# Nanobody recognition of a bacterial carrier domain-containing protein

The target is a bacterial carrier domain-containing protein, possibly a single domain of it: MTTKTDEELRRALLDAIGAVAPDARGSAIPGDADVRDQLELDSMDFLRVLVGLKERLGVDVPEADAPRLVTLDGAVAYLRGRLGQ

The starting nanobody, numbered sequentially rather than by an antibody scheme: QVQLQESGGGLVQAGGSLRLSCAASEHSYLIWPMGWFRQAPGKEREFVAAIDTLTGSTYYADSVKGRFTISRDNAKRTQYLQMSSLKPEDTAVYYCAASEGVRGVGLPERYKYWGQGTQVTVSS

Predicted starting complex, target first:
């Protein structure tokens, strides 16, 4: 299992978001801000981001864990935990 | 496509309590925020309370803060509005509503799905 840095996890997350919301690419999003609010994501957009994380990182986010991914900082911490880091 | 069904309305004496329920047909975390609005005769529909079903964050209109509590049972896809210390001015049709976005939780135009309403009448 290849260890990923926080930067690599954040990049993968931002790439997953960018695939769903291309207009958001290059946006400066505060790490503690709710990405749904910052990027005006609807519920289907957020679900598609989670699907993108499965495709990019192999992490299948359960419904119970989804709240932990509403900020970039929370999501990176969550993904580190899921990847055994 | 979300279908919402309210229940629990009725006639109650001032100072009394009621609990309204709103059942949703879709998966709970894909419907956010969930809110309650009310409309008294001759008035515009006004915000009462909302809950972000994903995070659990709650929001209240000033007129009901401290008296009403919104909650959610995600397993049952049901939200609840517990109303206490009811006053005659709380008399209205109460509507359950659902949005697909987190901005403007107090704005009716941000809510895409609406229930049919349940009458709450508070007598003095």
């Amino acid at each position: 299992m290849t260890t990923k840095t926080d930067e690599e996890l954040r990049r993968a997350l931002l790439d997953a978001i960018g695939a769903v919301a291309p207009d958001a690419r290059g946006s400066a999003i505060p790490g503690d801000a709710d990405v749904r609010d910052q990027l005006e994501l609807d519920s289907m957009d957020f679900l598609r981001v989670l699907v993108g994380l499965k495709e990019r990182l192999g992490v299948d986010v359960p419904e119970a864990d989804a709240p932990r991914l509403v900020t970039l900082d929370g999501a990176v911490a969550y993904l580190r935990g899921r990847l055994g880091q | 496509q979300v279908q919402l069904q309210e229940s629990g309305g009725g006639l109650v004496q001032a100072g009394g309590s009621l609990r309204l329920s709103c059942a949703a047909s879709e998966h709970s975390y894909l419907i956010w925020p969930m809110g309650w609005f009310r409309q008294a005769p001759g008035k515009e529909r006004e915000f009462v309370a909302a809950i972000d079903t994903l995070t659990g964050s709650t929001y209240y209109a000033d007129s009901v803060k401290g008296r009403f509590t919104i909650s959610r049972d995600n397993a049952k896809r049901t939200q609840y509005l517990q109303m206490s210390s009811l006053k005659p001015e709380d008399t209205a049709v109460y509507y359950c509503a659902a949005s697909e976005g987190v901005r403007g939780v107090g704005l009716p135009e941000r809510y895409k799905y609406w229930g049919q309403g349940t009458q709450v009448t508070v007598s003095s």

All structures here are computed, and every binding outcome is inferred from them, not measured.

## The loops around target R36 and D37

The first design combines L54F in CDR2 with V102S in CDR3 and is predicted to weaken binding. In the starting nanobody, L54 rests against target R36, F46, A66, P67 and V70, while V102 lies against target R36 and D37. The variant cannot be placed reliably, leaving it unclear whether the larger ring or the small polar serine is responsible.

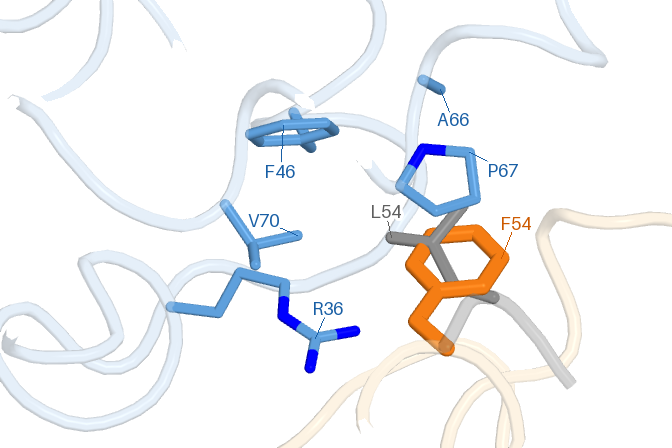
L54F beside target R36, F46, A66, P67 and V70, with the old side chain gray, the new one orange and target residues blue. Dashes in these pictures mark polar contacts in a single prediction; a bond that most other predictions lack is treated as absent in the text.

D52L with R103W is also expected to reduce affinity. Binder D52 originally forms a salt bridge with target R36, and binder R103 forms salt bridges with target D37 and E40. Uncharged replacements cannot preserve these pairings, which may explain why no dependable binding mode emerges.

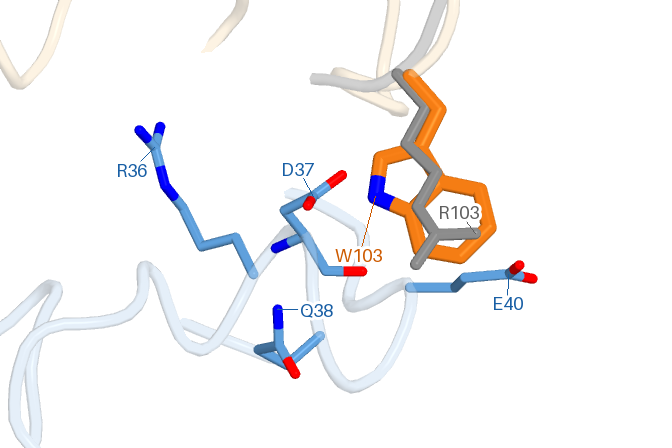
R103W, overlaid on the earlier pose, near target R36, D37, Q38 and E40.

Y29W with V102I is predicted to leave binding about the same. Binder Y29, in CDR1, only grazes target E63, whereas tryptophan lies against both L47 and E63. Isoleucine keeps valine's partners, although binder R103 loses its packing against target D37. The starting design remains the running best.

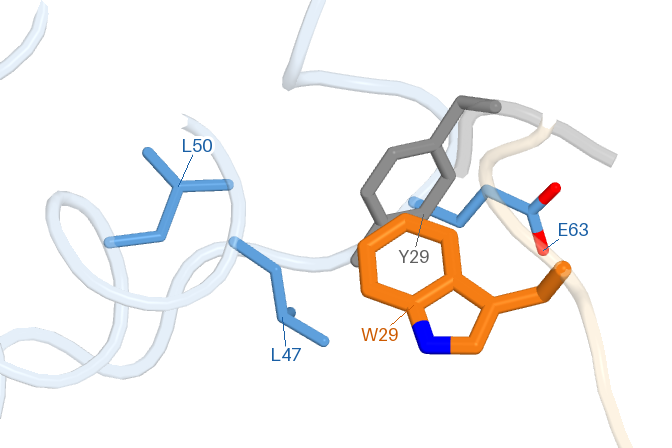
Y29W near target L47, L50 and E63, with the old binder overlaid on the new pose.

A design with Y29F and L54F is expected to be a weaker binder. One substitution removes a hydroxyl at the edge of the interface, and the other enlarges the side chain facing target F46 and V70. No trustworthy pose results, so contacts cannot explain the loss.

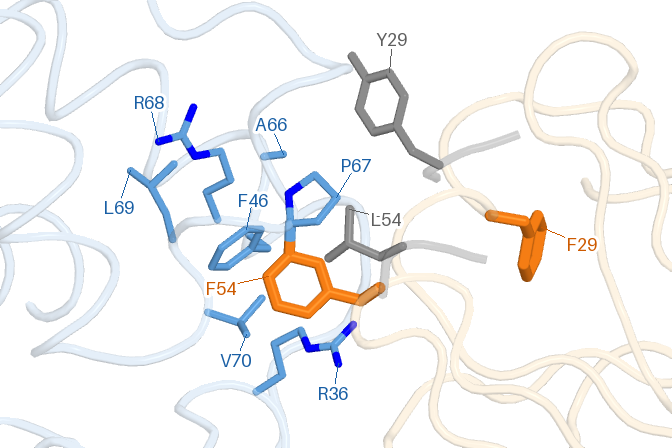
L54F and Y29F, with target residues including R36, F46, A66, P67 and V70.

## The surface around target S43 and F46

Together, W32F and E100G are predicted to strengthen binding. The smaller ring at binder position 32 still touches target S43. Glycine removes a carboxylate that sat near target D42, keeps the backbone-to-backbone hydrogen bond with S43 and adds a bond from its backbone to that serine. Relief of charge repulsion is a plausible reason, though neither substitution is tested alone. This design becomes the running best.

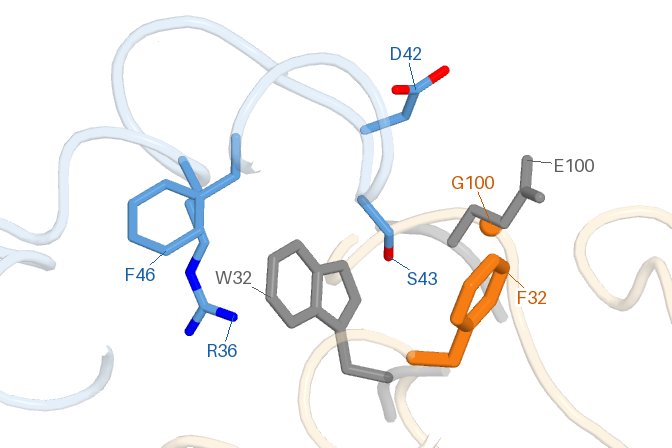
E100G and W32F beside target R36, D42, S43 and F46.

Adding P33I and L54F is expected to enhance affinity greatly. Binder P33 only brushed target S43, and I33 makes no persistent contact, while F54 has the same partners as leucine. The pose shifts, however: binder L30 leaves target E63 for F46 and L47, binder F32 reaches target R36, and binder I31 gives up its contacts with target S43.

Better coverage of the target's nonpolar surface may underlie the gain. Since L54F also appears in two unfavorable designs, any benefit from it seems to depend on the surrounding sequence. Both substitutions pass into the new running best.

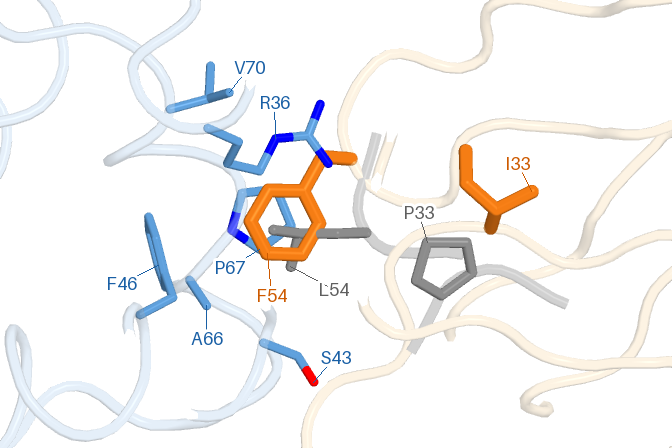
L54F and P33I with target R36, S43, F46, A66, P67 and V70.

F32V with R103S is predicted to weaken binding sharply. Binder F32 now spans target R36, D42, S43 and F46, a surface valine is probably too short to cover. Serine cannot replace arginine's salt bridges to target D37 and E40. Either loss could account for the lack of a reliable pose.

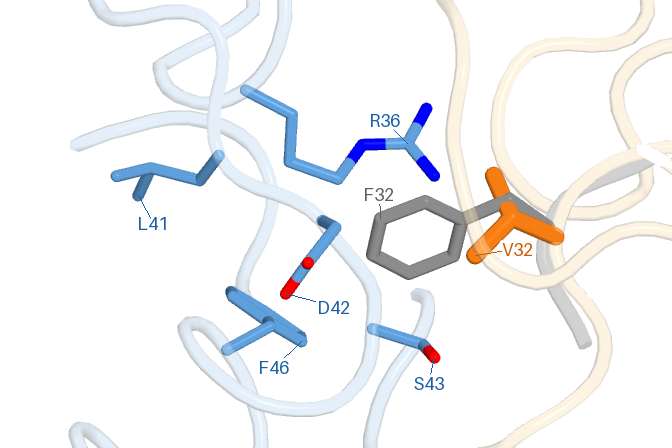
F32V beside target R36, L41, D42, S43 and F46.

Y29F with T53V has little effect on predicted affinity. Binder Y29 lies against target M44 and L47 in the running best, while phenylalanine meets L47, L50, E63 and A66. Neither residue at binder position 53 holds a lasting contact. The wider reach of the ring brings no evident advantage, and the pair is not kept.

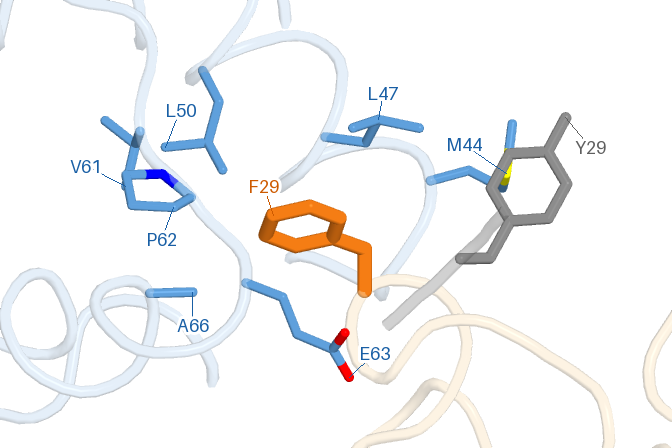
Y29F among target residues including M44, L47, L50, E63 and A66.

The design carrying F32Y and the reversion F54L is expected to be a much weaker binder. Both positions lose contact with target F46, as does binder L30. New contacts from binder H27 to target E63 and from binder Y29 to target L50 do not compensate. This suggests that enclosing F46 matters, although the added hydroxyl and the lost ring cannot be judged separately.

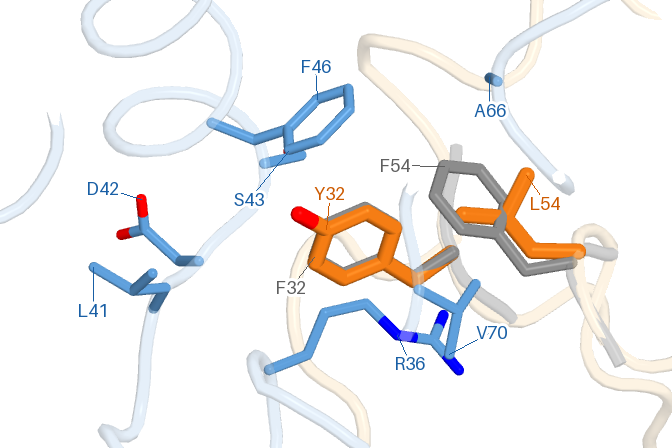
F32Y and F54L with target residues including R36, S43, F46 and V70.

## CDR1 along target M44 and L47

Y29F with K112D is expected to leave affinity essentially unchanged. Here phenylalanine only skims target L47 and E63, giving up tyrosine's closer fit against M44 and L47. Binder position 112, in CDR3, has no stable contact with either charge. Both positions appear tolerant, and the running best stands.

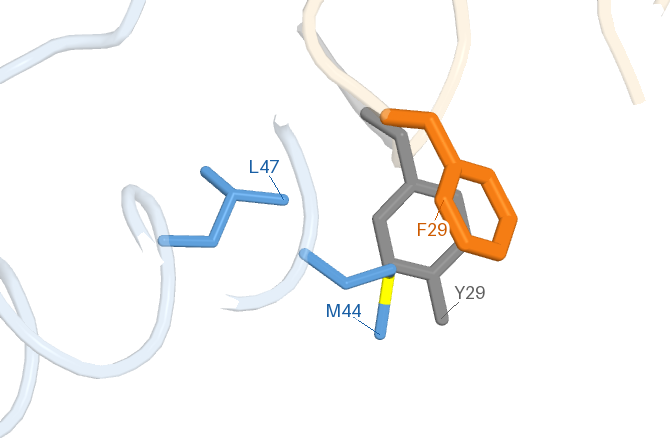
Y29F beside target M44 and L47.

L30Q with F32E is expected to reduce affinity severely. Binder L30 normally sits against target F46, L47 and A66, and binder F32 also touches F46. The substitutions would bring polar groups to this oily patch and a negative charge near target D42. That mismatch is an inference, since the variant has no well-defined pose.

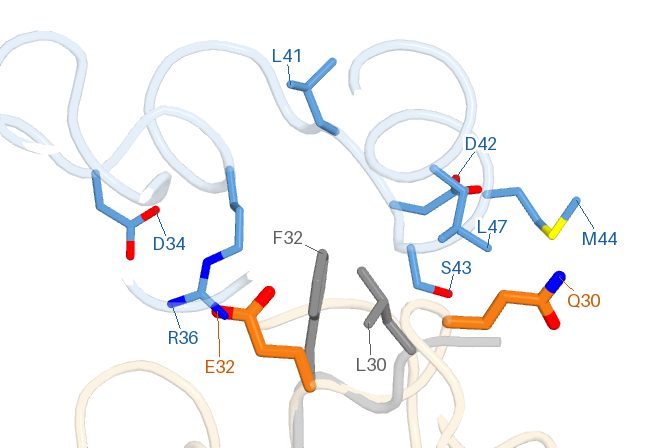
F32E and L30Q, overlaid on the earlier pose, near target R36, D42, S43, M44 and L47.

L30I with V102E is predicted to weaken binding greatly. Isoleucine keeps the backbone hydrogen bond to target S43 and the contact with L47, but trades F46 and A66 for packing against S43 and E63. Binder E102 loses valine's hold on target R36 and D37, perhaps repelled by the aspartate. Its neighbors loosen too: G100 loses its main-chain bond with target S43, while R103 loses its bond to the target D37 backbone and its packing against E40, and approaches the positively charged target R36.

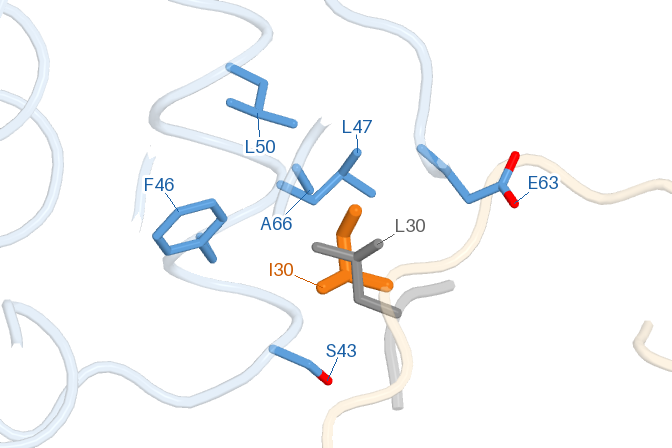
L30I with target S43, F46, L47, L50, E63 and A66.

## Packing and charge from target R36 to F46

With F32K and V102Q, the nanobody is expected to be a far weaker binder. Both original side chains lie against target R36. Lysine would put a like charge beside that arginine, and glutamine replaces a compact nonpolar group with a longer polar one. No credible pose is available to confirm either explanation.

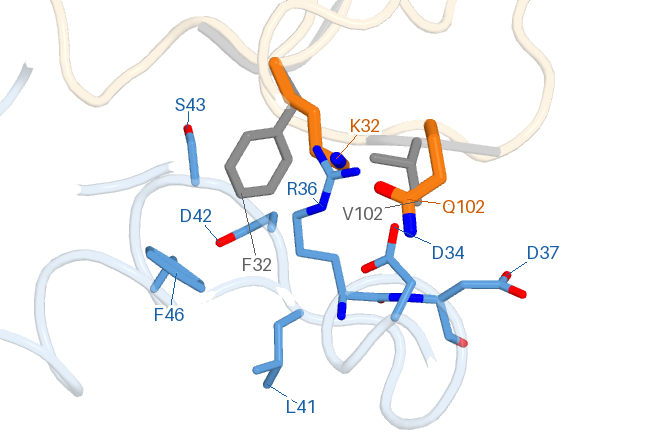
F32K and V102Q, overlaid on the earlier pose, near target R36, D37, D42 and F46.

F32P with V102T is likewise predicted to weaken binding substantially, and its placement is uncertain. Proline removes the ring that meets target F46 and constrains the CDR1 backbone. Threonine resembles valine in shape but would present a hydroxyl near target R36 and D37. Proline is the more drastic change chemically, though its share of the loss is unknown.

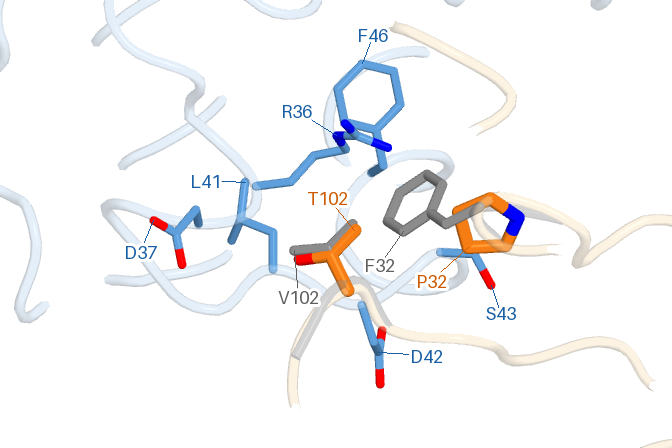
F32P and V102T, overlaid on the earlier pose, near target R36, D37, S43 and F46.

Pairing D52N with R103K is expected to reduce affinity steeply. Asparagine removes a like charge near target D34 but also forfeits the salt bridge to target R36. Lysine stays positive yet lacks the broad hydrogen-bonding group of arginine, which engages target E40 and both the side chain and backbone of D37. No convincing pose emerges, suggesting that at least one of these positions needs quite specific chemistry.

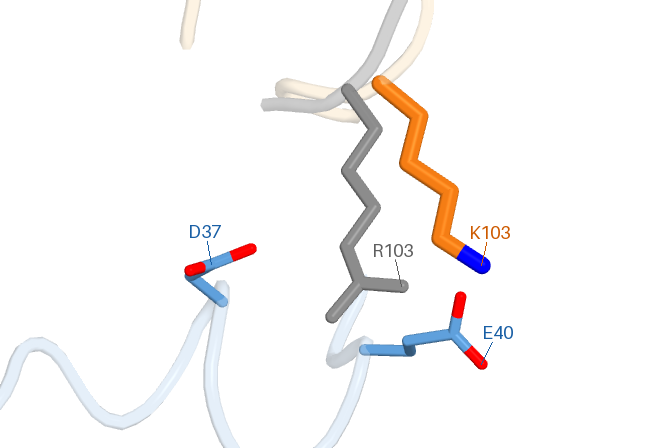
R103K, overlaid on the earlier pose, beside target D37 and E40.

Y29F with F32W is predicted to weaken binding. Binder F29 spreads over target F46, L47, L50, E63 and A66, W32 adds target L41 to phenylalanine's partners, and the backbone of binder S28 bonds to target E63. Binder L30, however, loses target F46, so the added contacts may come at the cost of a better fit. The neutral results of two other Y29F pairings point tentatively to tryptophan as the cause.

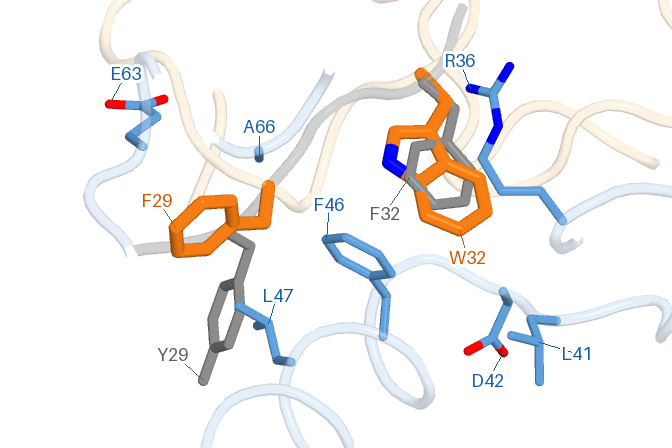
F32W and Y29F with target residues including R36, L41, F46, L47 and E63.

## The whole interface

The overall best design carries W32F, P33I, L54F and E100G and is expected to be a much stronger binder than the starting nanobody. Its interface is predicted with confidence.

Its sequence is: QVQLQESGGGLVQAGGSLRLSCAASEHSYLIFIMGWFRQAPGKEREFVAAIDTFTGSTYYADSVKGRFTISRDNAKRTQYLQMSSLKPEDTAVYYCAASGGVRGVGLPERYKYWGQGTQVTVSS

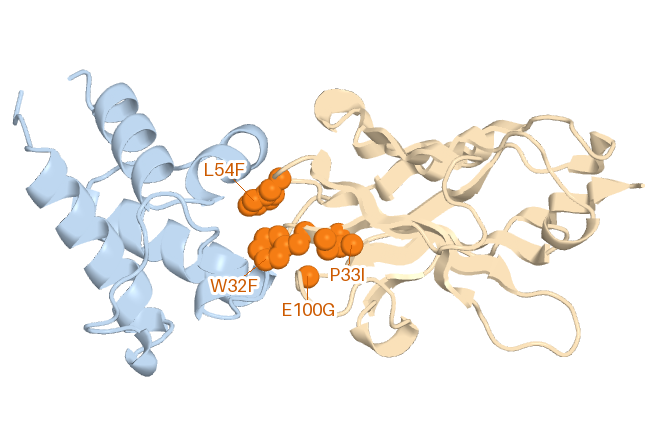
The whole final complex, with the target pale blue, the binder pale orange and side chains that differ from the start as orange spheres.

The predictions favor a nonpolar cluster around target F46, formed by leucine at binder position 30 and phenylalanines at 32 and 54. F54 is favored only in the setting that includes F32, I33 and G100. Every design that replaces F32 fares worse, though each also carries another substitution.

Around this cluster, the favored binder pairs D52 with target R36, R103 with target D37 and E40, and framework R77, never varied, with target E63. A small hydrophobic residue suits binder position 102, and glycine at 100 bonds to target S43 without placing an acid beside D42. Binder position 29 appears to accept different aromatic rings with little gain.

The predictions argue against polar or charged groups in the cluster, against disturbing the salt bridges, and against gaining peripheral contacts at the expense of the fit around target F46.